# Reshaping an antibody Fv against ferrous iron transport protein A

The target is ferrous iron transport protein A from Verrucomicrobiales: MPPALADHRDSGNAMTLNQVKAGCDVQIRVLSGPSCDRLRDLGFCEELRIRKISDGRNLICSICGTRMAISRELADQVFVCPVG

The starting antibody Fv is: VH: EVQLVESGAEVKKPGASVKVSCKASGYNVTEYIMHWVRQAPGQRLEWMGWIIMEQGHTKYSQKFQDRVTITRDTSASTAYMELSSLRSEDTAIYYCARNRPLDDSDYSDKIGVVLEYWGQGTLVTVSS VL: QSALTQPASVSGSPGQSITISCTGTSSDVDIETVVSWFQQHPGKAPKLMLYDDSKRASGVSSRFSGSKSGNTASLTISGLQAEDEADYYCSSAGDGAELVFGGGTKLTVL

Predicted complex (target, then binder):
């Protein structure tokens, strides 16, 4: 059984994209919140591996070699795990 | 060597659909985003949408979102663009284009897309 | 999302320098976007010339240079040659990688 299925997100224990250090590679595990369709439209999809590039008013991530931005409010709806 | 080879020219009647293919070689398609861009005769380049080749997720231009469908077959290293309900104004050359990966040493807070490799273009002619 | 404005045409004589402008390159005050430049000869696909505002693509002559100041990007071609006669497009992107192209500039070499 995959850990993600057994350990559905507990908001107190989950790592959001906001909590990731810049320069880190992560894998998107769960999108949870009111904006999931918008997140997918921006390219933030379940199981996608991404790199967090910068931490300013907006987060900049590299997705398939393309830099995309999302707000911190949206980034709180993206739950990730470290890669490797 | 990276190559994008598109399907041949098409002649269509108004109301029909067209599906253009773009076969990639020389790289792993699952690591990139494929874009579709068209150009009507004598007109500017016009972005239509992109697809994340690994997951199949798409984003479409607001202008085309009701008529365009972008798909892929990763085992064939091929992307597809289908445009339905064709009109004479859809007469254009349709290009696929792949992004340039950003260098890991580029930690700027800038965003952007760089289209490095382009298909040869597919002429679609819509006439009665 | 910003619209990109280019002059419709520019011209120059062989050996001269010319500059093509591209205005409207910012998407938002908090996020800076980068600009690419493409050359397109008749009947051919666009060719990437410059990216990240000023970096030359592989194999592109050092006669092509780029800069950006505020809301305006510039492409400069020095030592103008007949083969430089083409259409030139700038591009930028929004935060979801939606591309925007300028209207294009026809360069004529007289």
């Amino acid at each position: 059984m995959p850990p993600a299925l057994a350990d559905h997100r507990d908001s107190g224990n989950a790592m959001t994209l906001n909590q990731v250090k810049a320069g880190c590679d992560v894998q998107i595990r769960v999108l949870s919140g009111p904006s999931c369709d918008r997140l997918r439209d921006l390219g933030f999809c379940e199981e996608l591996r991404i790199r967090k590039i910068s931490d300013g008013r907006n987060l900049i991530c590299s997705i398939c070699g393309t830099r995309m931005a999302i707000s911190r409010e949206l980034a709180d709806q993206v739950f990730v795990c470290p890669v490797g | 060597e990276v190559q994008l080879v598109e399907s041949g020219a098409e002649v269509k009647k108004p109301g029909a659909s067209v599906k253009v293919s773009c076969k990639a070689s020389g790289y792993n398609v699952t690591e990139y985003i494929m874009h579709w861009v068209r150009q009507a005769p004598g007109q500017r380049l016009e972005w239509m949408g992109w697809i994340i080749m690994e997951q199949g997720h798409t984003k479409y231009s607001q202008k085309f979102q009701d008529r365009v469908t972008i798909t892929r077959d990763t085992s064939a290293s091929t992307a597809y663009m289908e445009l339905s309900s064709l009109r004479s104004e859809d007469t254009a050359i349709y290009y696929c284009a792949r992004n340039r990966p950003l260098d890991d040493s580029d930690y700027s807070d800038k965003i952007g897309v760089v289209l490095e490799y382009w298909g040869q273009g597919t002429l679609v002619t819509v006439s009665s | 999302q910003s619209a990109l404005t280019q002059p419709a045409s520019v011209s120059g004589s062989p050996g001269q320098s010319i500059t093509i402008s591209c205005t409207g390159t910012s998407s938002d005050v908090d996020i800076e976007t980068v600009v690419s430049w493409f050359q397109q000869h008749p009947g051919k696909a666009p060719k990437l010339m410059l990216y990240d505002d000023s970096k030359r693509a592989s194999g592109v002559s050092s006669r092509f240079s780029g800069s950006k100041s505020g809301n305006t990007a510039s492409l400069t071609i020095s030592g103008l040659q007949a083969e430089d006669e083409a259409d030139y497009y700038c591009s930028s992107a929004g935060d979801g990688a939606e591309l925007v192209f300028g209207g294009g500039t026809k360069l004529t070499v007289l």

The site centers on target I60, I63, C64, G65, T66, R67, M68 and A69, a mostly strand segment with a short loop. Heavy-chain CDR-H3 lies along it, CDR-H2 meets target C45 and L48, and the light chain reaches target R57, N58, M68 and A69. Numbering is sequential along each chain, not by an antibody scheme.

Nothing here is measured: the structures and all changes in binding are model predictions. Each variant is compared with the parent sequence, the best design at that point.

## Heavy-chain Y to S at position 32, light-chain D to S at position 30

These replacements have a neutral predicted influence on binding, so the parent sequence stays. Heavy-chain position 32, in CDR-H1, only grazes target C64 with either side chain. Light-chain S30, in CDR-L1, gives up the aspartate's packing and salt bridge with target R57, which suggests that this ion pair is dispensable.

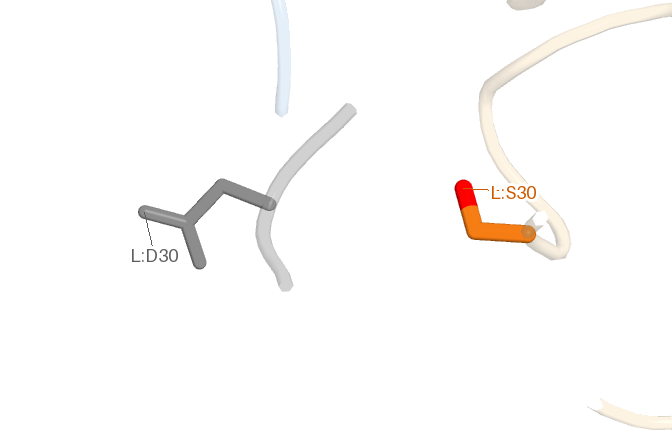
Light-chain D to S at position 30, with the old binder laid onto the new pose; close-ups show old side chains gray, new ones orange and target residues blue, though none is near enough here. Each close-up shows one of several predicted models, with close polar atoms joined by dashes; some don't hold up in repeat predictions, and the text doesn't count them.

## Heavy-chain L to F at position 102, light-chain D to E at position 95

The prediction here is that binding goes up, and this variant becomes the parent sequence. In CDR-H3, heavy-chain F102 keeps the leucine's backbone hydrogen bond with target G65 and its packing on R67, where a ring suits the flat guanidinium group. In CDR-L3, the longer light-chain E95 trades a backbone bond with target A69 for a salt bridge to R38 and packing on L42. Heavy-chain Q55 and D109 also gain contacts, so the credit cannot be assigned.

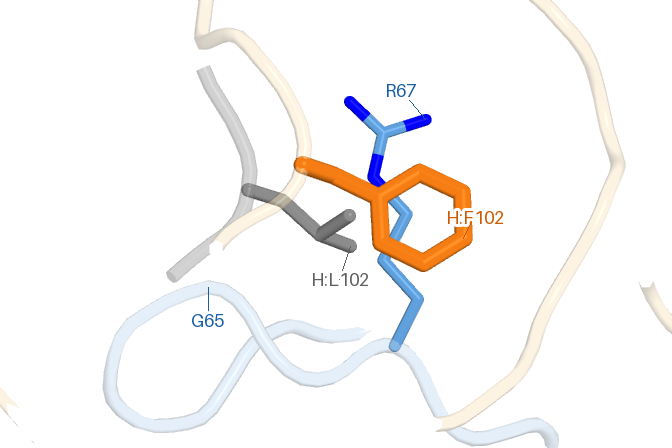
Heavy-chain L to F at position 102, with target G65 and R67.

## Heavy-chain I to E at position 52 and F to Y at position 102

The predicted affinity of this pair trails that of the parent sequence by a wide margin. Heavy-chain I52, in CDR-H2, packs on target I63 in the parent, whereas E52 lies against L48. Heavy-chain Y102 retains the phenylalanine's contacts. A carboxylate in an aliphatic patch is the likelier culprit, though neither replacement is tested alone.

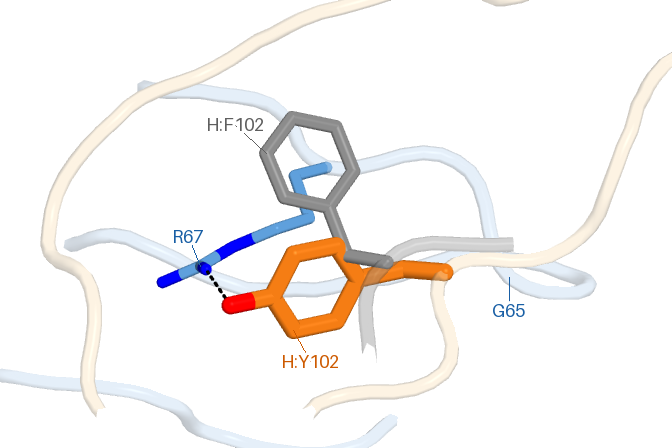
Heavy-chain F to Y at position 102, with target G65 and R67.

## Heavy-chain F to S at position 102, light-chain I to V at position 31

Following these replacements, the target is expected to be bound about as well as before, and neither is kept. Heavy-chain S102 preserves the backbone pairing with target G65 and adds hydrogen bonds to G65 and R67, perhaps compensating for the ring. Light-chain V31 loosens the isoleucine's packing on target N58 and A69.

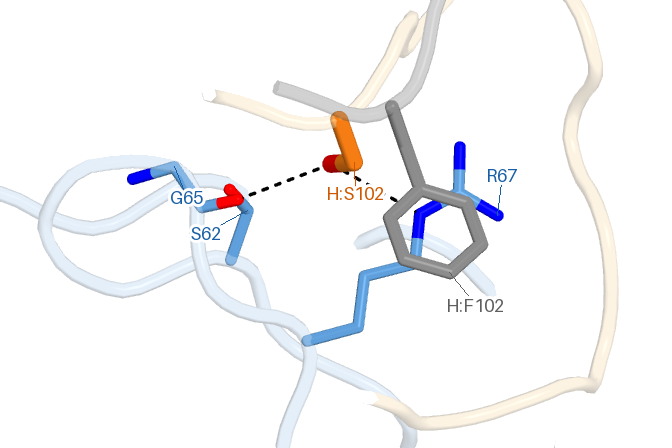
Heavy-chain F to S at position 102, with target S62, G65 and R67.

## Heavy-chain K to M at position 59, light-chain E to V at position 95

This pair is neutral for modelled binding and is not carried forward. Heavy-chain M59, in CDR-H2, loses the lysine's hydrogen bond to the target D41 backbone and its packing on L42. Light-chain V95 drops the salt bridge to target R38 but recovers the backbone bond with A69, so that loop seems to have two workable arrangements.

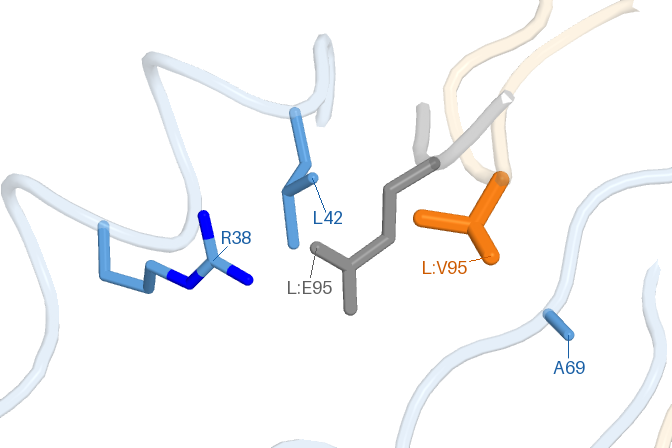
Light-chain E to V at position 95, with target R38, L42 and A69.

## Heavy-chain Y to V at position 32, light-chain G to L at position 96

The call for this variant is that predicted binding falls steeply. Heavy-chain position 32 still just brushes target C64. Light-chain L96 packs on target L42, which the glycine hardly reaches, but heavy-chain F102 loses its backbone pairing with target G65. The added bulk in CDR-L3 may push the Fv out of register.

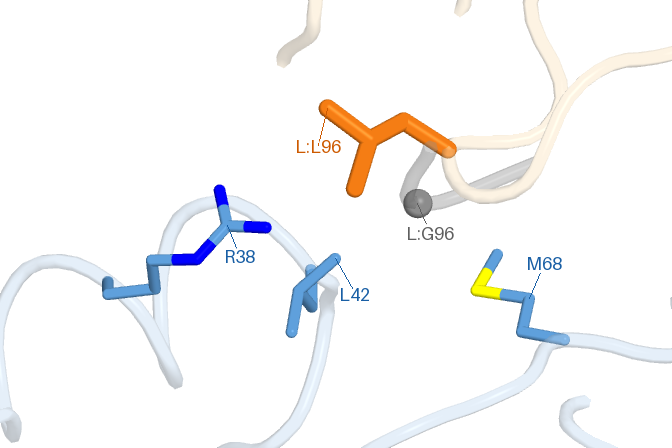
Light-chain G to L at position 96, with target R38, L42 and M68.

## Heavy-chain D to W at position 106, light-chain G to A at position 96

The computed affinity falls below that of the parent sequence. Heavy-chain D106 hydrogen-bonds to target R67 through its backbone; W106 loses this and packs on target G23 instead. Light-chain A96, like the leucine, presses on target L42. Both replacements of this glycine accompany a decline, hinting that it supplies needed space or flexibility, although the tryptophan could also be responsible.

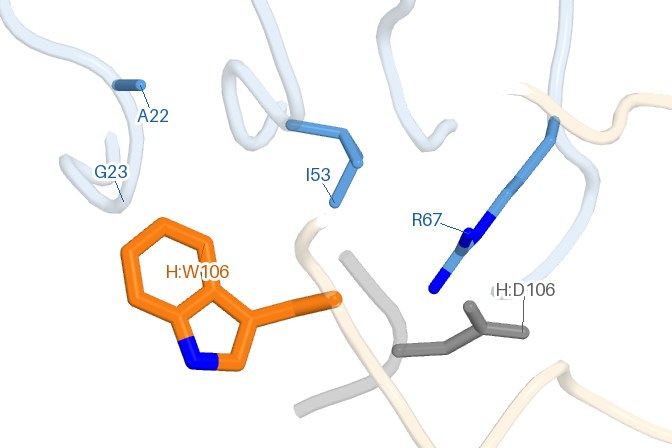
Heavy-chain D to W at position 106, with the old binder laid onto the new pose beside target A22, G23, I53 and R67.

## Heavy-chain I to T at position 111, light-chain I to V at position 31

With these replacements, the target should be bound much as it is by the parent sequence, which stays. Heavy-chain I111, in CDR-H3, sits against target I60, R67, M68 and A69. Threonine, also β-branched, holds all but A69. Light-chain V31 loses steady contact with the target, and its neighbor D30 loses its salt bridge, at no evident cost.

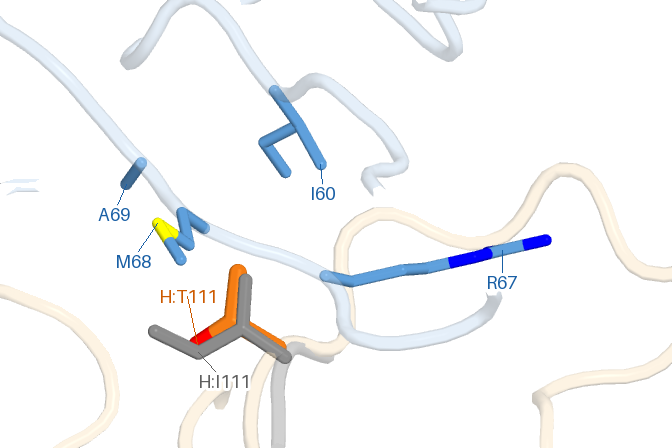
Heavy-chain I to T at position 111, with target I60, R67, M68 and A69.

## Heavy-chain I to V at position 111, light-chain A to T at position 97

These replacements favor predicted binding, and both enter the parent sequence. Heavy-chain V111 packs where the threonine does, but without a hydroxyl to bury. Light-chain T97 extends the alanine's packing on target M68 to include T66. That broader contact is a plausible source of the gain, though the two effects are not separated.

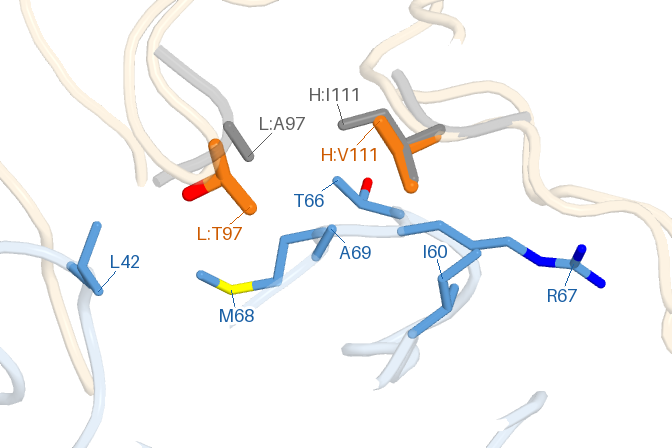
Heavy-chain I to V at position 111 and light-chain A to T at position 97, with target L42, I60, T66, R67, M68 and A69.

## Heavy-chain E to K at position 31 and I to V at position 52

Here the modelled binding is up, and both replacements are carried forward. Heavy-chain position 31 only skims target C64 before and after the charge reversal. Heavy-chain V52 exchanges packing on target I63 for glancing contact with L48, I63 and C64. The contacts do not explain the improvement.

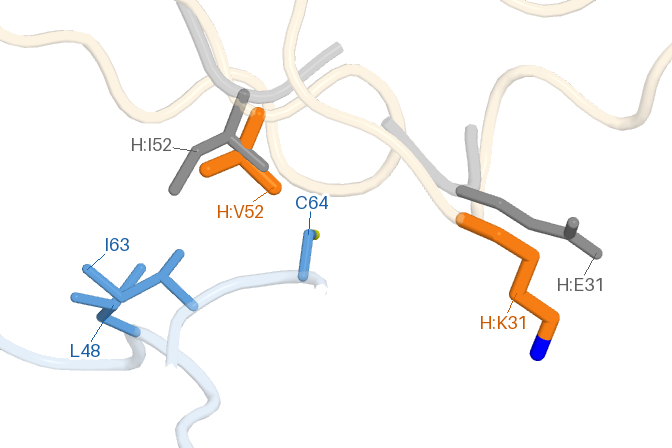
Heavy-chain I to V at position 52 and E to K at position 31, with target L48, I63 and C64.

## Heavy-chain P to R at position 101 and D to G at position 103

The affinity predicted for this pair trails that of the parent sequence. Heavy-chain R101 keeps the proline's packing on target G65 and adds a hydrogen bond to the C64 backbone. However, heavy-chain G103 loses the aspartate's backbone bond to target R67, and heavy-chain V113 leaves target T66. Removing a proline while adding a glycine may make CDR-H3 too flexible.

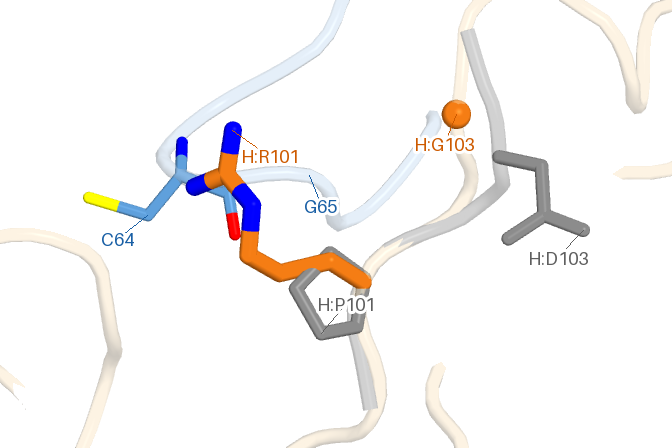
Heavy-chain P to R at position 101 and D to G at position 103, with target C64 and G65.

## Heavy-chain Y to F at position 32 and S to R at position 108

After these replacements, the target is predicted to be bound about equally well, and the parent sequence stands. Heavy-chain F32 remains marginal to target C64. Heavy-chain R108, like the serine, scarcely meets target R67, and it only brushes I60. Both positions appear peripheral in this pose.

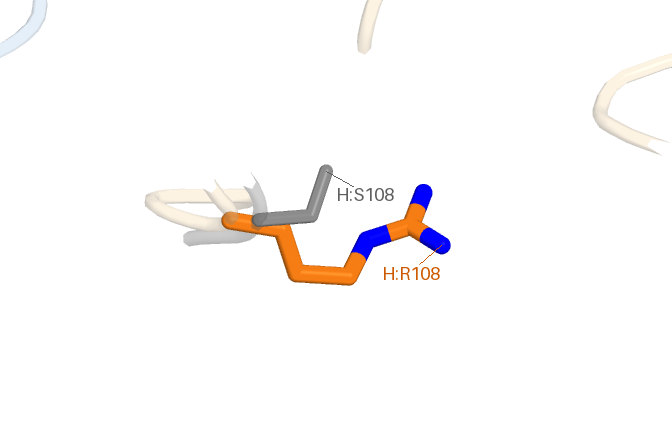
Heavy-chain S to R at position 108, with no target residue near enough to draw.

## Heavy-chain H to T at position 57 and D to T at position 109

This pair disfavors modelled binding. Heavy-chain H57 lies across target C45, E47 and L48. The shorter threonine misses E47, and nearby heavy-chain Q55 loses its hydrogen bonds to the target E47 and R49 backbone. Heavy-chain T109 packs on target I60 as the aspartate does, so suspicion falls mainly on CDR-H2.

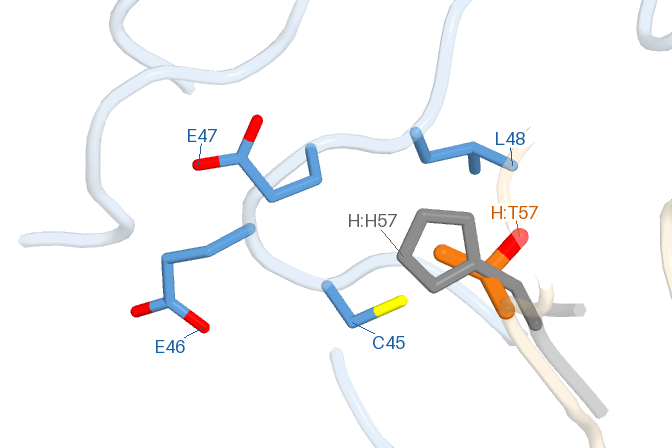
Heavy-chain H to T at position 57, with target C45, E46, E47 and L48.

## Heavy-chain F to D at position 102 and V to D at position 111

The prediction for these two aspartates is that binding is sharply down. Heavy-chain D102 keeps the backbone pairing with target G65 and gains a salt bridge to R67. Heavy-chain D111, though, abandons target I60, R67 and M68 for A69, and heavy-chain Q55 loses its hold as well. A charge at this largely nonpolar spot probably costs more than the ion pair returns.

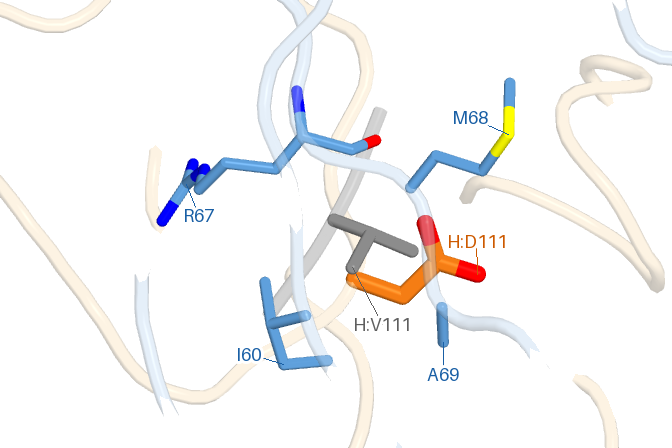
Heavy-chain V to D at position 111, with target I60, R67, M68 and A69.

## Heavy-chain H to W at position 57, light-chain D to Y at position 30

The expected affinity lies far below that of the parent sequence. Heavy-chain W57 packs on target C45 and L48 but, like threonine, misses E47. Light-chain Y30 loses the salt bridge with target R57. Serine loses it too without apparent harm, so a poor fit of one or both large rings is the likelier explanation.

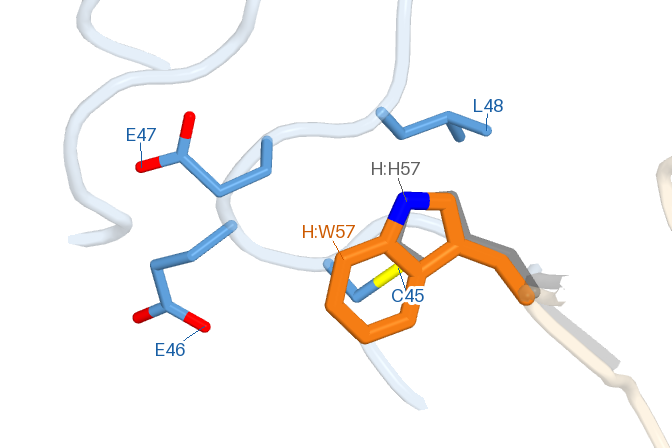
Heavy-chain H to W at position 57, with target C45, E46, E47 and L48.

## What this target wants from a binder

The best design carries heavy-chain K31, V52, F102 and V111 with light-chain E95 and T97. It is predicted to bind far better than the start, with a confidently modelled interface.

Its sequence is: VH: EVQLVESGAEVKKPGASVKVSCKASGYNVTKYIMHWVRQAPGQRLEWMGWIVMEQGHTKYSQKFQDRVTITRDTSASTAYMELSSLRSEDTAIYYCARNRPFDDSDYSDKVGVVLEYWGQGTLVTVSS VL: QSALTQPASVSGSPGQSITISCTGTSSDVDIETVVSWFQQHPGKAPKLMLYDDSKRASGVSSRFSGSKSGNTASLTISGLQAEDEADYYCSSAGEGTELVFGGGTKLTVL

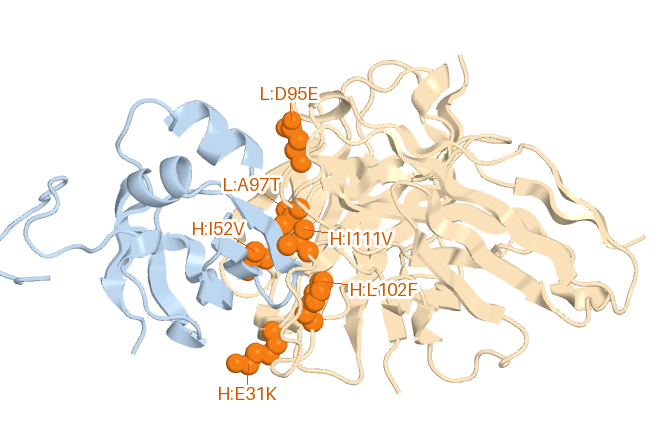
The whole final complex, with the target pale blue, the binder pale orange and side chains that differ from the start as orange spheres.

The predictions favor a CDR-H3 that follows the backbone of target C64 to R67. Heavy-chain N99, F102, D103, D106 and G112 supply the hydrogen bonds, P101 may brace the loop, and D104 pairs with target R51. Heavy-chain position 102 accepts phenylalanine or serine, while position 111 suits an uncharged, β-branched side chain against target I60 and M68.

In CDR-H2, they favor an aliphatic residue at heavy-chain position 52 and histidine at 57, with Q55 on the target E47 and R49 backbone and E54 paired with R49. In CDR-L3, they favor glycine at light-chain position 96 and threonine at 97. The light-chain salt bridges seem optional.

Since every variant carries two replacements, the cautions are inferences. The predictions argue against carboxylates at heavy-chain positions 52 and 111, a loosened CDR-H3, replacing heavy-chain H57, and added bulk at light-chain position 96 or possibly 30.